Substitutions in a minibinder designed against a bacterial restriction endonuclease

Target sequence: MKNLSPQGFEKLCQLILRSSGFEEVKVTGRTGDGGIDGHGVLRVNDFVSFSVIFQCKKYATSVGSPEIRNFRGAMVGRTDKGIFLTTGTFTQEAKREAVRDGVPPIELVDSSTLISILEKLELGVIAETKIVYTIDEEFFKSYK

Starting binder sequence: SNEDVIEELTVTSFGMMASFSAAAKALAASGDGDAPEKIKELKEEFKEFFEEEAKIKRELLNQ

This is the structural model for those sequences.
């Protein structure tokens, strides 16, 4: 994941959201550190929808709680779900802030989780089988 | 580990979003006279899943 361009990572994050059923996935702004803010909607009909905002940030180090709090500020009043994606990691304090009681929860997706999501969605992965050999104990009984 | 469980819940959340999207679209296309009510119930179940997921993550992070 660290080998993706910033724009490549941004496109991948949008693909993940679209593959999860969100429509109208679009960039709404850019962050100063080469990330994007975006919005998506799970639209069922004219009257029923589920909205998300997302932020993705290609980052070499960890994302802290101040960045999660800033993202939460963008969720105020209109968003059913927030999703924050990074090629880096999250600190423990960021993880606690994302699920803090009394506020809407935020999904945090680090590099490891991103790969696991791609596997679950079967995006950009090739399934492989691996032959594993174990001893056939029955075979060796006659030699004991 | 607690971190492996938290990751699995997050991955499940993305699978659940895809599943809810597919179910809601199928209901909308079905012609069932009860579809609007069923879709509203589905959205509420979706919200409840995320709230429960957050509760579990919070408990694990506080251990």

All structures described here are predicted, and the effect of each change comes from comparing modelled interfaces, with nothing measured experimentally.

The first mutant carries Phe46→Leu, in the second helix of the binder, and ranks higher than the starting design. Both side chains pack against the target's Phe50, while a salt bridge between binder Lys47 and target Asp80 disappears. An aromatic ring is evidently not required here, and the smaller leucine may fit more easily, but the contacts do not explain the gain. This mutant becomes the parent sequence, the best design so far and the basis for further changes.

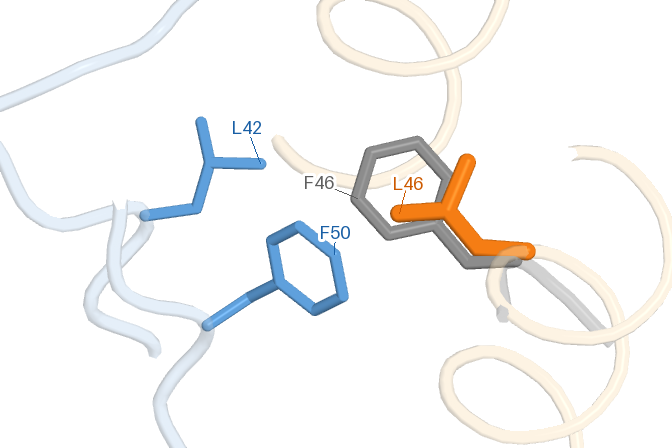
Phe46→Leu beside target Leu42 and Phe50, with the old side chain in gray, the new one in orange and target residues in blue. These views use one predicted model apiece and draw its polar contacts as dashes; the text counts only contacts that most of the models share.

With Met17→Phe, in the first helix, the binder is more likely to bind, by the model. Methionine touches target Phe22 and Leu42; phenylalanine keeps these and extends to target Phe50, Lys81 and Ile83. The broad, rigid ring probably covers this largely hydrophobic patch more fully than the flexible methionine does, outweighing the loss of a salt bridge from binder Glu53 to target Lys81. Phe17 joins the parent sequence.

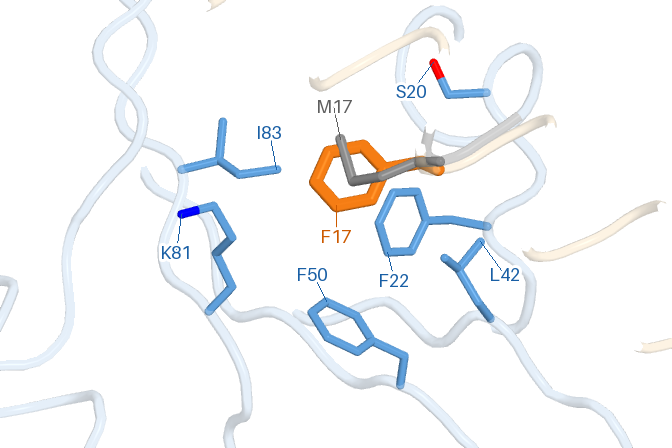
Met17→Phe among target Ser20, Phe22, Leu42, Phe50, Lys81 and Ile83.

Combining Glu7→Thr and Phe17→Trp, both in the first helix, gives a mutant that ranks lower. Glu7 hydrogen bonds to target Ser112 and Ser116 and packs on Ser112 and Thr113, whereas the shorter threonine retains only the Thr113 contact. Tryptophan touches the same target residues as Phe17, and the salt bridge from binder Glu53 to target Lys81 returns. The missing hydrogen bonds are a plausible cause, although the larger ring may also fit less well, and the two effects cannot be separated. Neither substitution is kept.

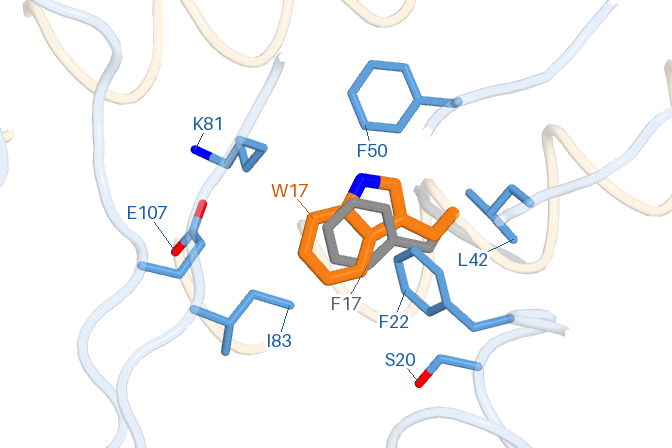
Phe17→Trp with target Ser20, Phe22, Leu42, Phe50, Lys81, Ile83 and Glu107.

A mutant bearing Phe17→Leu and Ile39→Leu is less likely to bind, by the model. Leu17 still meets target Phe22 and Phe50 but gives up Leu42, Lys81 and Ile83. In the second helix, Leu39 lies against target Val44 and Val48 just as isoleucine does. Nearby, binder Ser21 picks up target Leu42 and binder Phe20 leaves target Val44. Poorer coverage of the hydrophobic patch by position 17 is a reasonable explanation, though position 39 may contribute. The parent sequence stands.

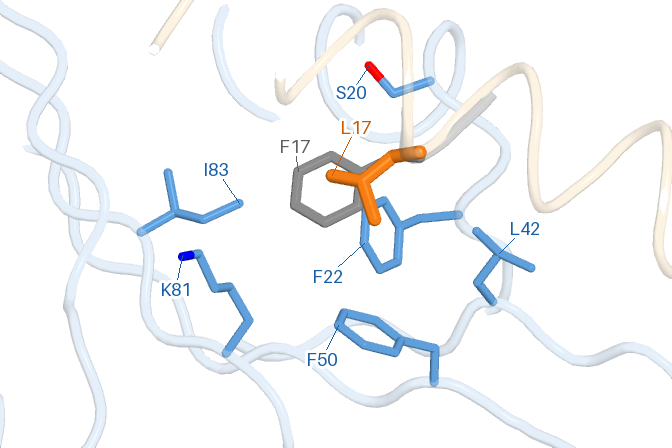
Phe17→Leu with target Ser20, Phe22, Leu42, Phe50, Lys81 and Ile83.

Ala18→Lys, in the first helix, leaves the ranking about the same. Either residue packs on target Ser20 and shares a hydrogen bond with it, backbone to backbone. That bond does not involve the side chain, and the added positive charge finds no partner, which may be why the change matters so little. Alanine is retained.

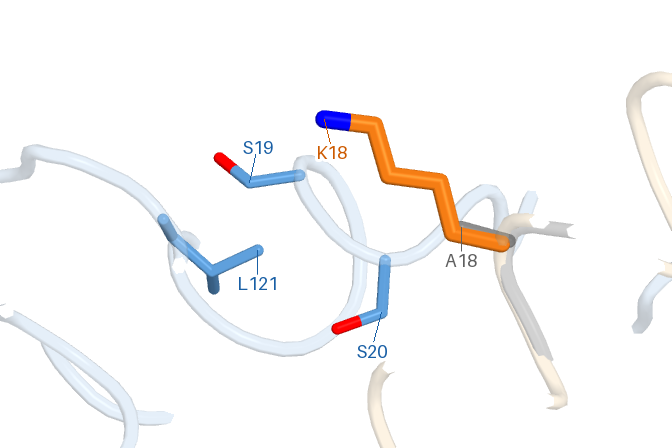
Ala18→Lys near target Ser19, Ser20 and Leu121.

The Glu7→Trp mutant ranks below the parent sequence. Tryptophan packs on target Thr113 and Ser116 and still hydrogen bonds to Ser116, but it loses both the hydrogen bond and the packing with Ser112. Removing the negative charge near target Asp110 does not make up for this. These small hydroxyl-bearing residues seem better served by a slender polar side chain than by a bulky ring, and Glu7 stays.

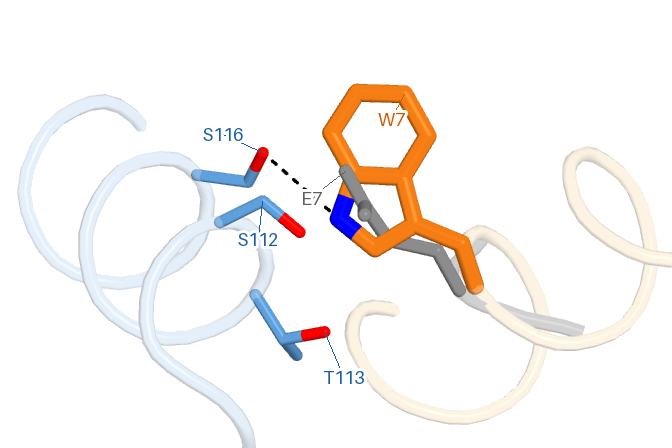
Glu7→Trp facing target Ser112, Thr113 and Ser116.

Together, Ala28→Asn in the first helix and Ile39→Ala in the second make the binder more likely to bind, by the model. Ala28 only grazes target Val44, while the asparagine amide can reach its backbone and forms a hydrogen bond there. Ala39 keeps the contacts with target Val44 and Val48 despite its small size. In addition, binder Phe20 now packs on target Phe50, and binder Lys43 on target Val48 and Ser49. Binder Phe17 loses target Phe50, and the salt bridge from binder Lys25 to target Glu23 breaks. The new hydrogen bond and a closer approach to this strand of the target could both help, but this mutant alone cannot divide the credit. Both substitutions are carried forward.

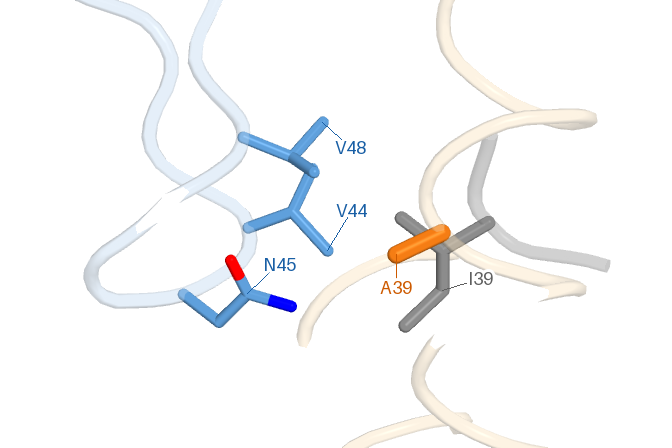
Ile39→Ala beside target Val44, Asn45 and Val48.

Thr12→Ser with Ala18→Lys, both in the first helix, produces no appreciable change in rank. Position 12 has no persistent contact with the target as either residue, and Lys18 repeats the interactions of alanine with target Ser20. New packing of binder Ser13 on target Glu107 and of binder Lys47 on target Phe50 brings no evident benefit. The pair is not adopted.

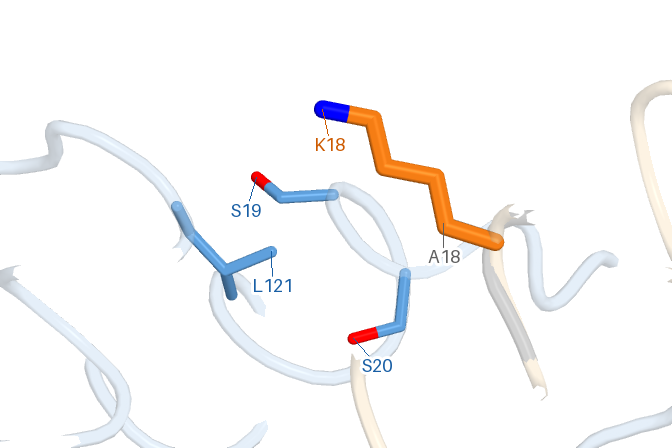
Ala18→Lys, from the mutant that also carries Thr12→Ser, with target Ser19, Ser20 and Leu121.

The reversion Ala39→Ile, made with Asn28 in place, ranks lower. Isoleucine touches the same target residues as alanine, Val44 and Val48, but the surroundings shift back. Binder Phe20 loses target Phe50, and binder Lys43 no longer packs on target Val48 and Ser49. Binder Phe17 regains target Phe50, and the bridge from binder Lys25 to target Glu23 reforms. This isolates a benefit of alanine at position 39, probably because a small side chain lets its neighbors settle against the target strand. The separate contribution of Asn28 remains unknown, and Ala39 is kept.

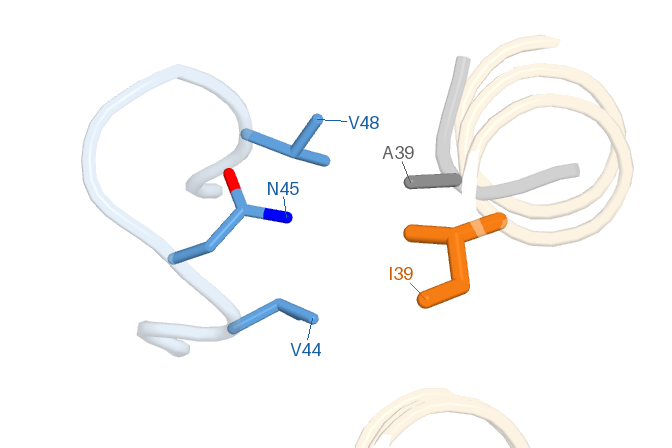
Ala39→Ile beside target Val44, Asn45 and Val48.

With Ala18→Lys and Ser19→Lys side by side, the mutant is about as likely to bind as the parent sequence, by the model. Lys18 preserves the backbone hydrogen bond and packing with target Ser20, and position 19 does not steadily engage the target before or after. Binder Lys47 gains a contact with target Phe50. Neither new charge forms a salt bridge to the target, consistent with the neutral result, and neither is carried forward.

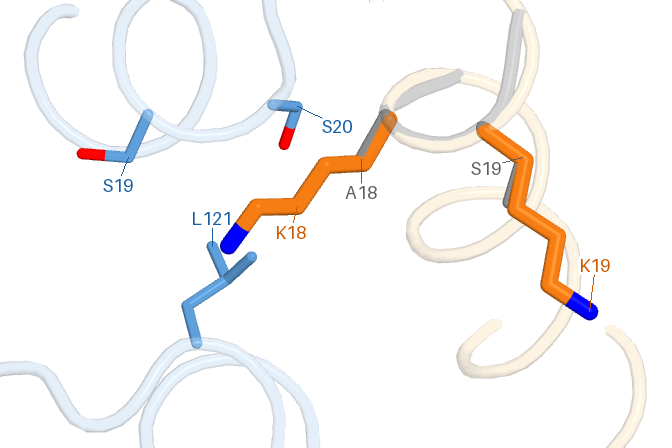
Ala18→Lys and Ser19→Lys near target Ser19, Ser20 and Leu121.

Phe50→Leu, in the binder's second helix, ranks level with the parent sequence. The binder's phenylalanine packs on target Phe50 and Lys81, and leucine holds only the former. Binder Phe17 also slips away from target Ile83. A smaller hydrophobic side chain appears sufficient here, although the contacts do not show why these losses are tolerated. The binder keeps its phenylalanine.

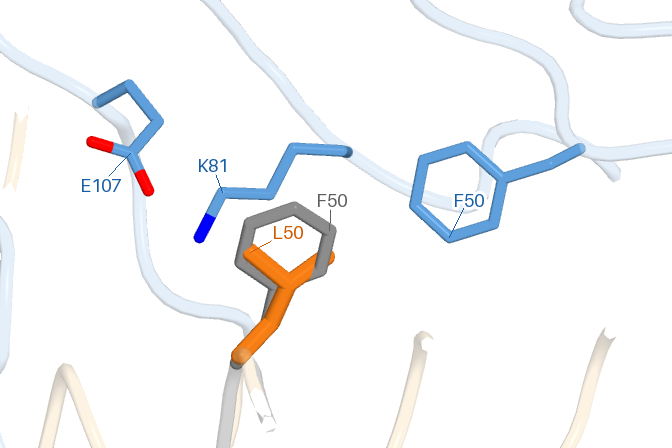
Binder Phe50→Leu with target Phe50, Lys81 and Glu107.

Near the end of the second helix, Leu61→Ala makes little difference to the ranking. The packing of leucine on target Lys95 and Arg96 is lost, as is that of binder Ala54 on target Val99, while the backbone hydrogen bond to Arg96 survives. Contact with these long, flexible target side chains apparently adds little. Leu61 remains.

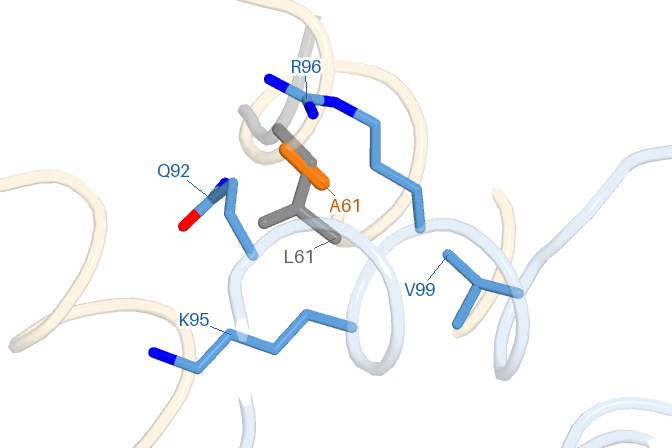
Leu61→Ala with target Gln92, Lys95, Arg96 and Val99.

The rank is essentially unchanged by Lys40→Val, also in the second helix. Lysine and valine each merely brush target Val48, so exchanging a charged side chain for a hydrophobic one probably buries little additional surface. The substitution is set aside.

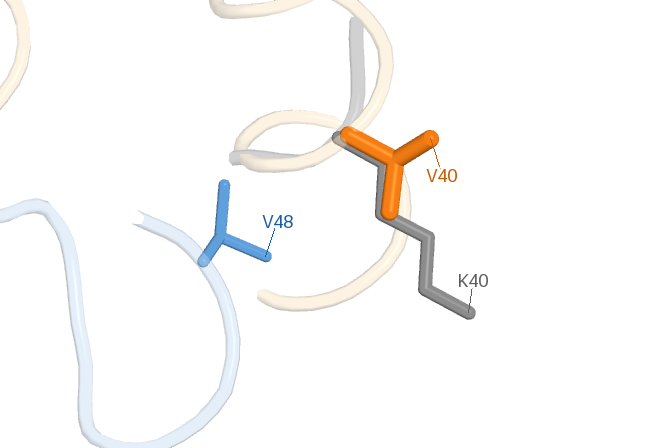
Lys40→Val next to target Val48.

Glu7→Gln yields a mutant that is neither more nor less likely to bind, by the model. Glutamine keeps the hydrogen bonds to target Ser112 and Ser116 and the packing on Thr113, though not the packing on Ser112. It also removes the like-charge pairing with target Asp110, without evident gain. Since the lower-ranking threonine and tryptophan mutants both lack the Ser112 hydrogen bond, reaching the serines seems to matter more than charge at this position. The parent sequence keeps Glu7.

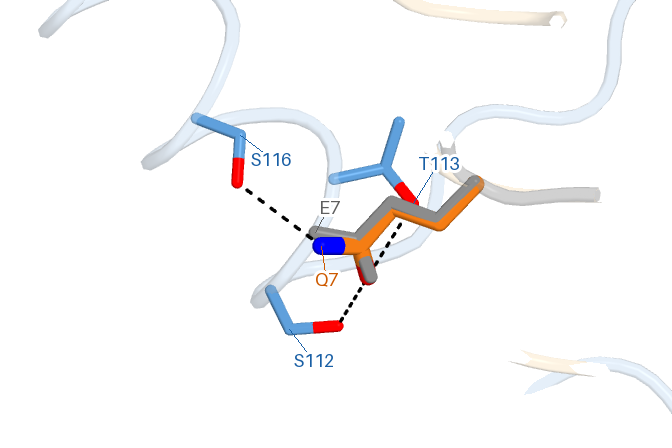
Glu7→Gln facing target Ser112, Thr113 and Ser116.

The mutant with Asn62→Gly, at the binder's C-terminal end, ranks about the same. Asparagine makes only glancing contact with target Arg96 and glycine has no lasting contact, while the neighboring binder Gln63 comes to rest on Arg96. This position seems peripheral to the interface, and the change is not retained.

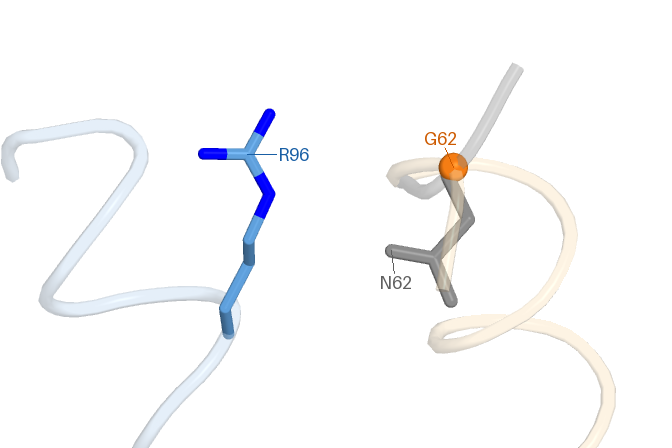
Asn62→Gly near target Arg96.

For Leu61→Val, the modelled likelihood of binding is again similar to that of the parent sequence. Valine packs on target Lys95 and Arg96 as leucine does, but the backbone hydrogen bond to Arg96 is absent. Binder Glu3 also loses its hydrogen bond to target Gln92, and binder Ala54 its contact with target Val99. Taken with the alanine result, this suggests that position 61 can spare either its packing or its hydrogen bond. Leucine is kept.

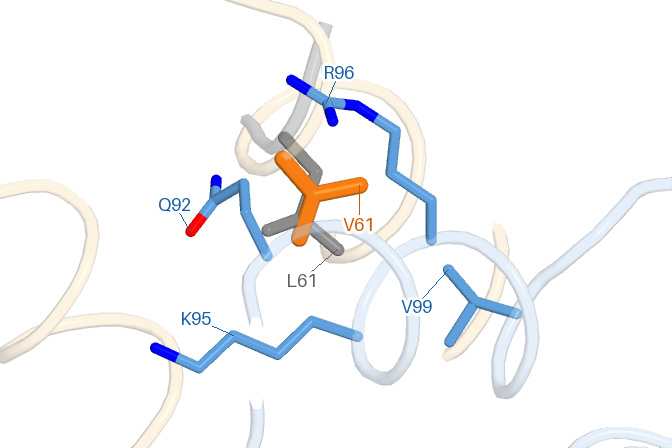
Leu61→Val with target Gln92, Lys95, Arg96 and Val99.

Pairing Ala18→Lys with Leu61→Ala gives a comparable rank to the parent sequence. Lys18 maintains the interactions with target Ser20, and Ala61 keeps the backbone hydrogen bond to target Arg96 while giving up the packing on Lys95 and Arg96. The hydrogen bond from binder Glu3 to target Gln92 is lost as well. The substitutions are as neutral together as they are separately, and neither is adopted.

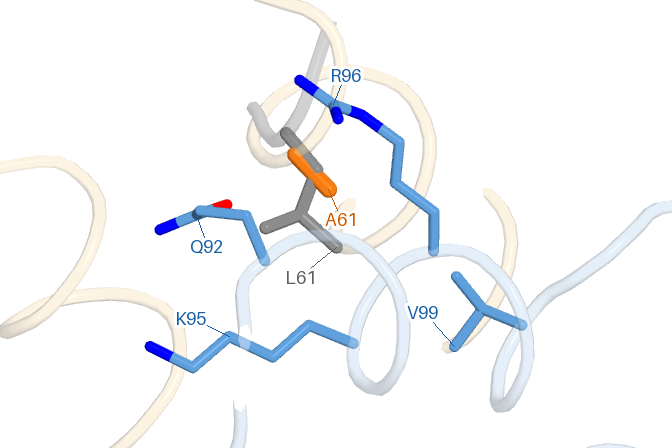
Leu61→Ala, from the mutant that also carries Ala18→Lys, with target Gln92, Lys95, Arg96 and Val99.

The best design overall carries Met17→Phe, Ala28→Asn, Ile39→Ala and Phe46→Leu. It ranks far higher than the starting design, and its interface is predicted with confidence.

Final binder sequence: SNEDVIEELTVTSFGMFASFSAAAKALNASGDGDAPEKAKELKEELKEFFEEEAKIKRELLNQ

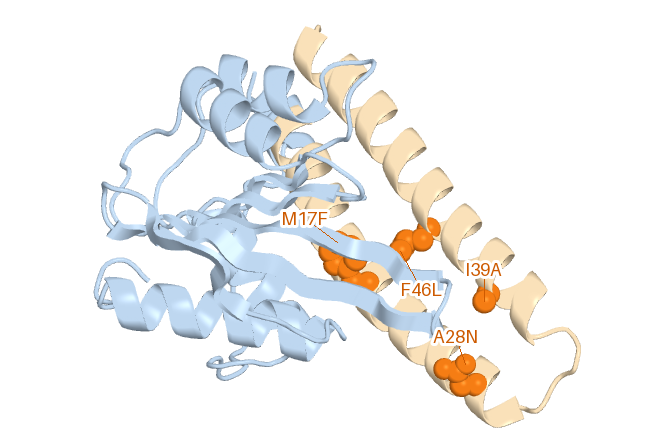
The final complex, with the target in pale blue, the binder in pale orange and the side chains that differ from the starting design as orange spheres.

For this target, the predictions favor a hydrophobic center built on phenylalanine at binder position 17, against target Phe22, Leu42 and Ile83. It is flanked by binder Phe14, on target Ile16, Ile83, Val109 and Ile117, and by binder Phe20, on target Leu42, Val44 and Phe50, although neither was varied. More bulk is not always preferred: leucine is favored over phenylalanine at binder position 46, and alanine over isoleucine at position 39. Around this center, the predictions favor glutamate or glutamine at binder position 7, to hydrogen bond with target Ser112 and Ser116. Binder Asn28 adds a bond to the backbone of target Val44, but was never tested alone. Salt bridges from binder Glu3, Lys43, Lys57 and Arg58 to target Lys95, Asp80, Glu107 and Asp101, respectively, are present but likewise untested.

The predictions disfavor tryptophan at binder position 7, methionine at 17 and isoleucine at 39. Threonine at 7, tryptophan or leucine at 17 and leucine at 39 are also suspect, though they appear only in double mutants. Binder positions 12, 18, 19, 40, 50, 61 and 62 tolerate the substitutions tried but offer no predicted gain from them.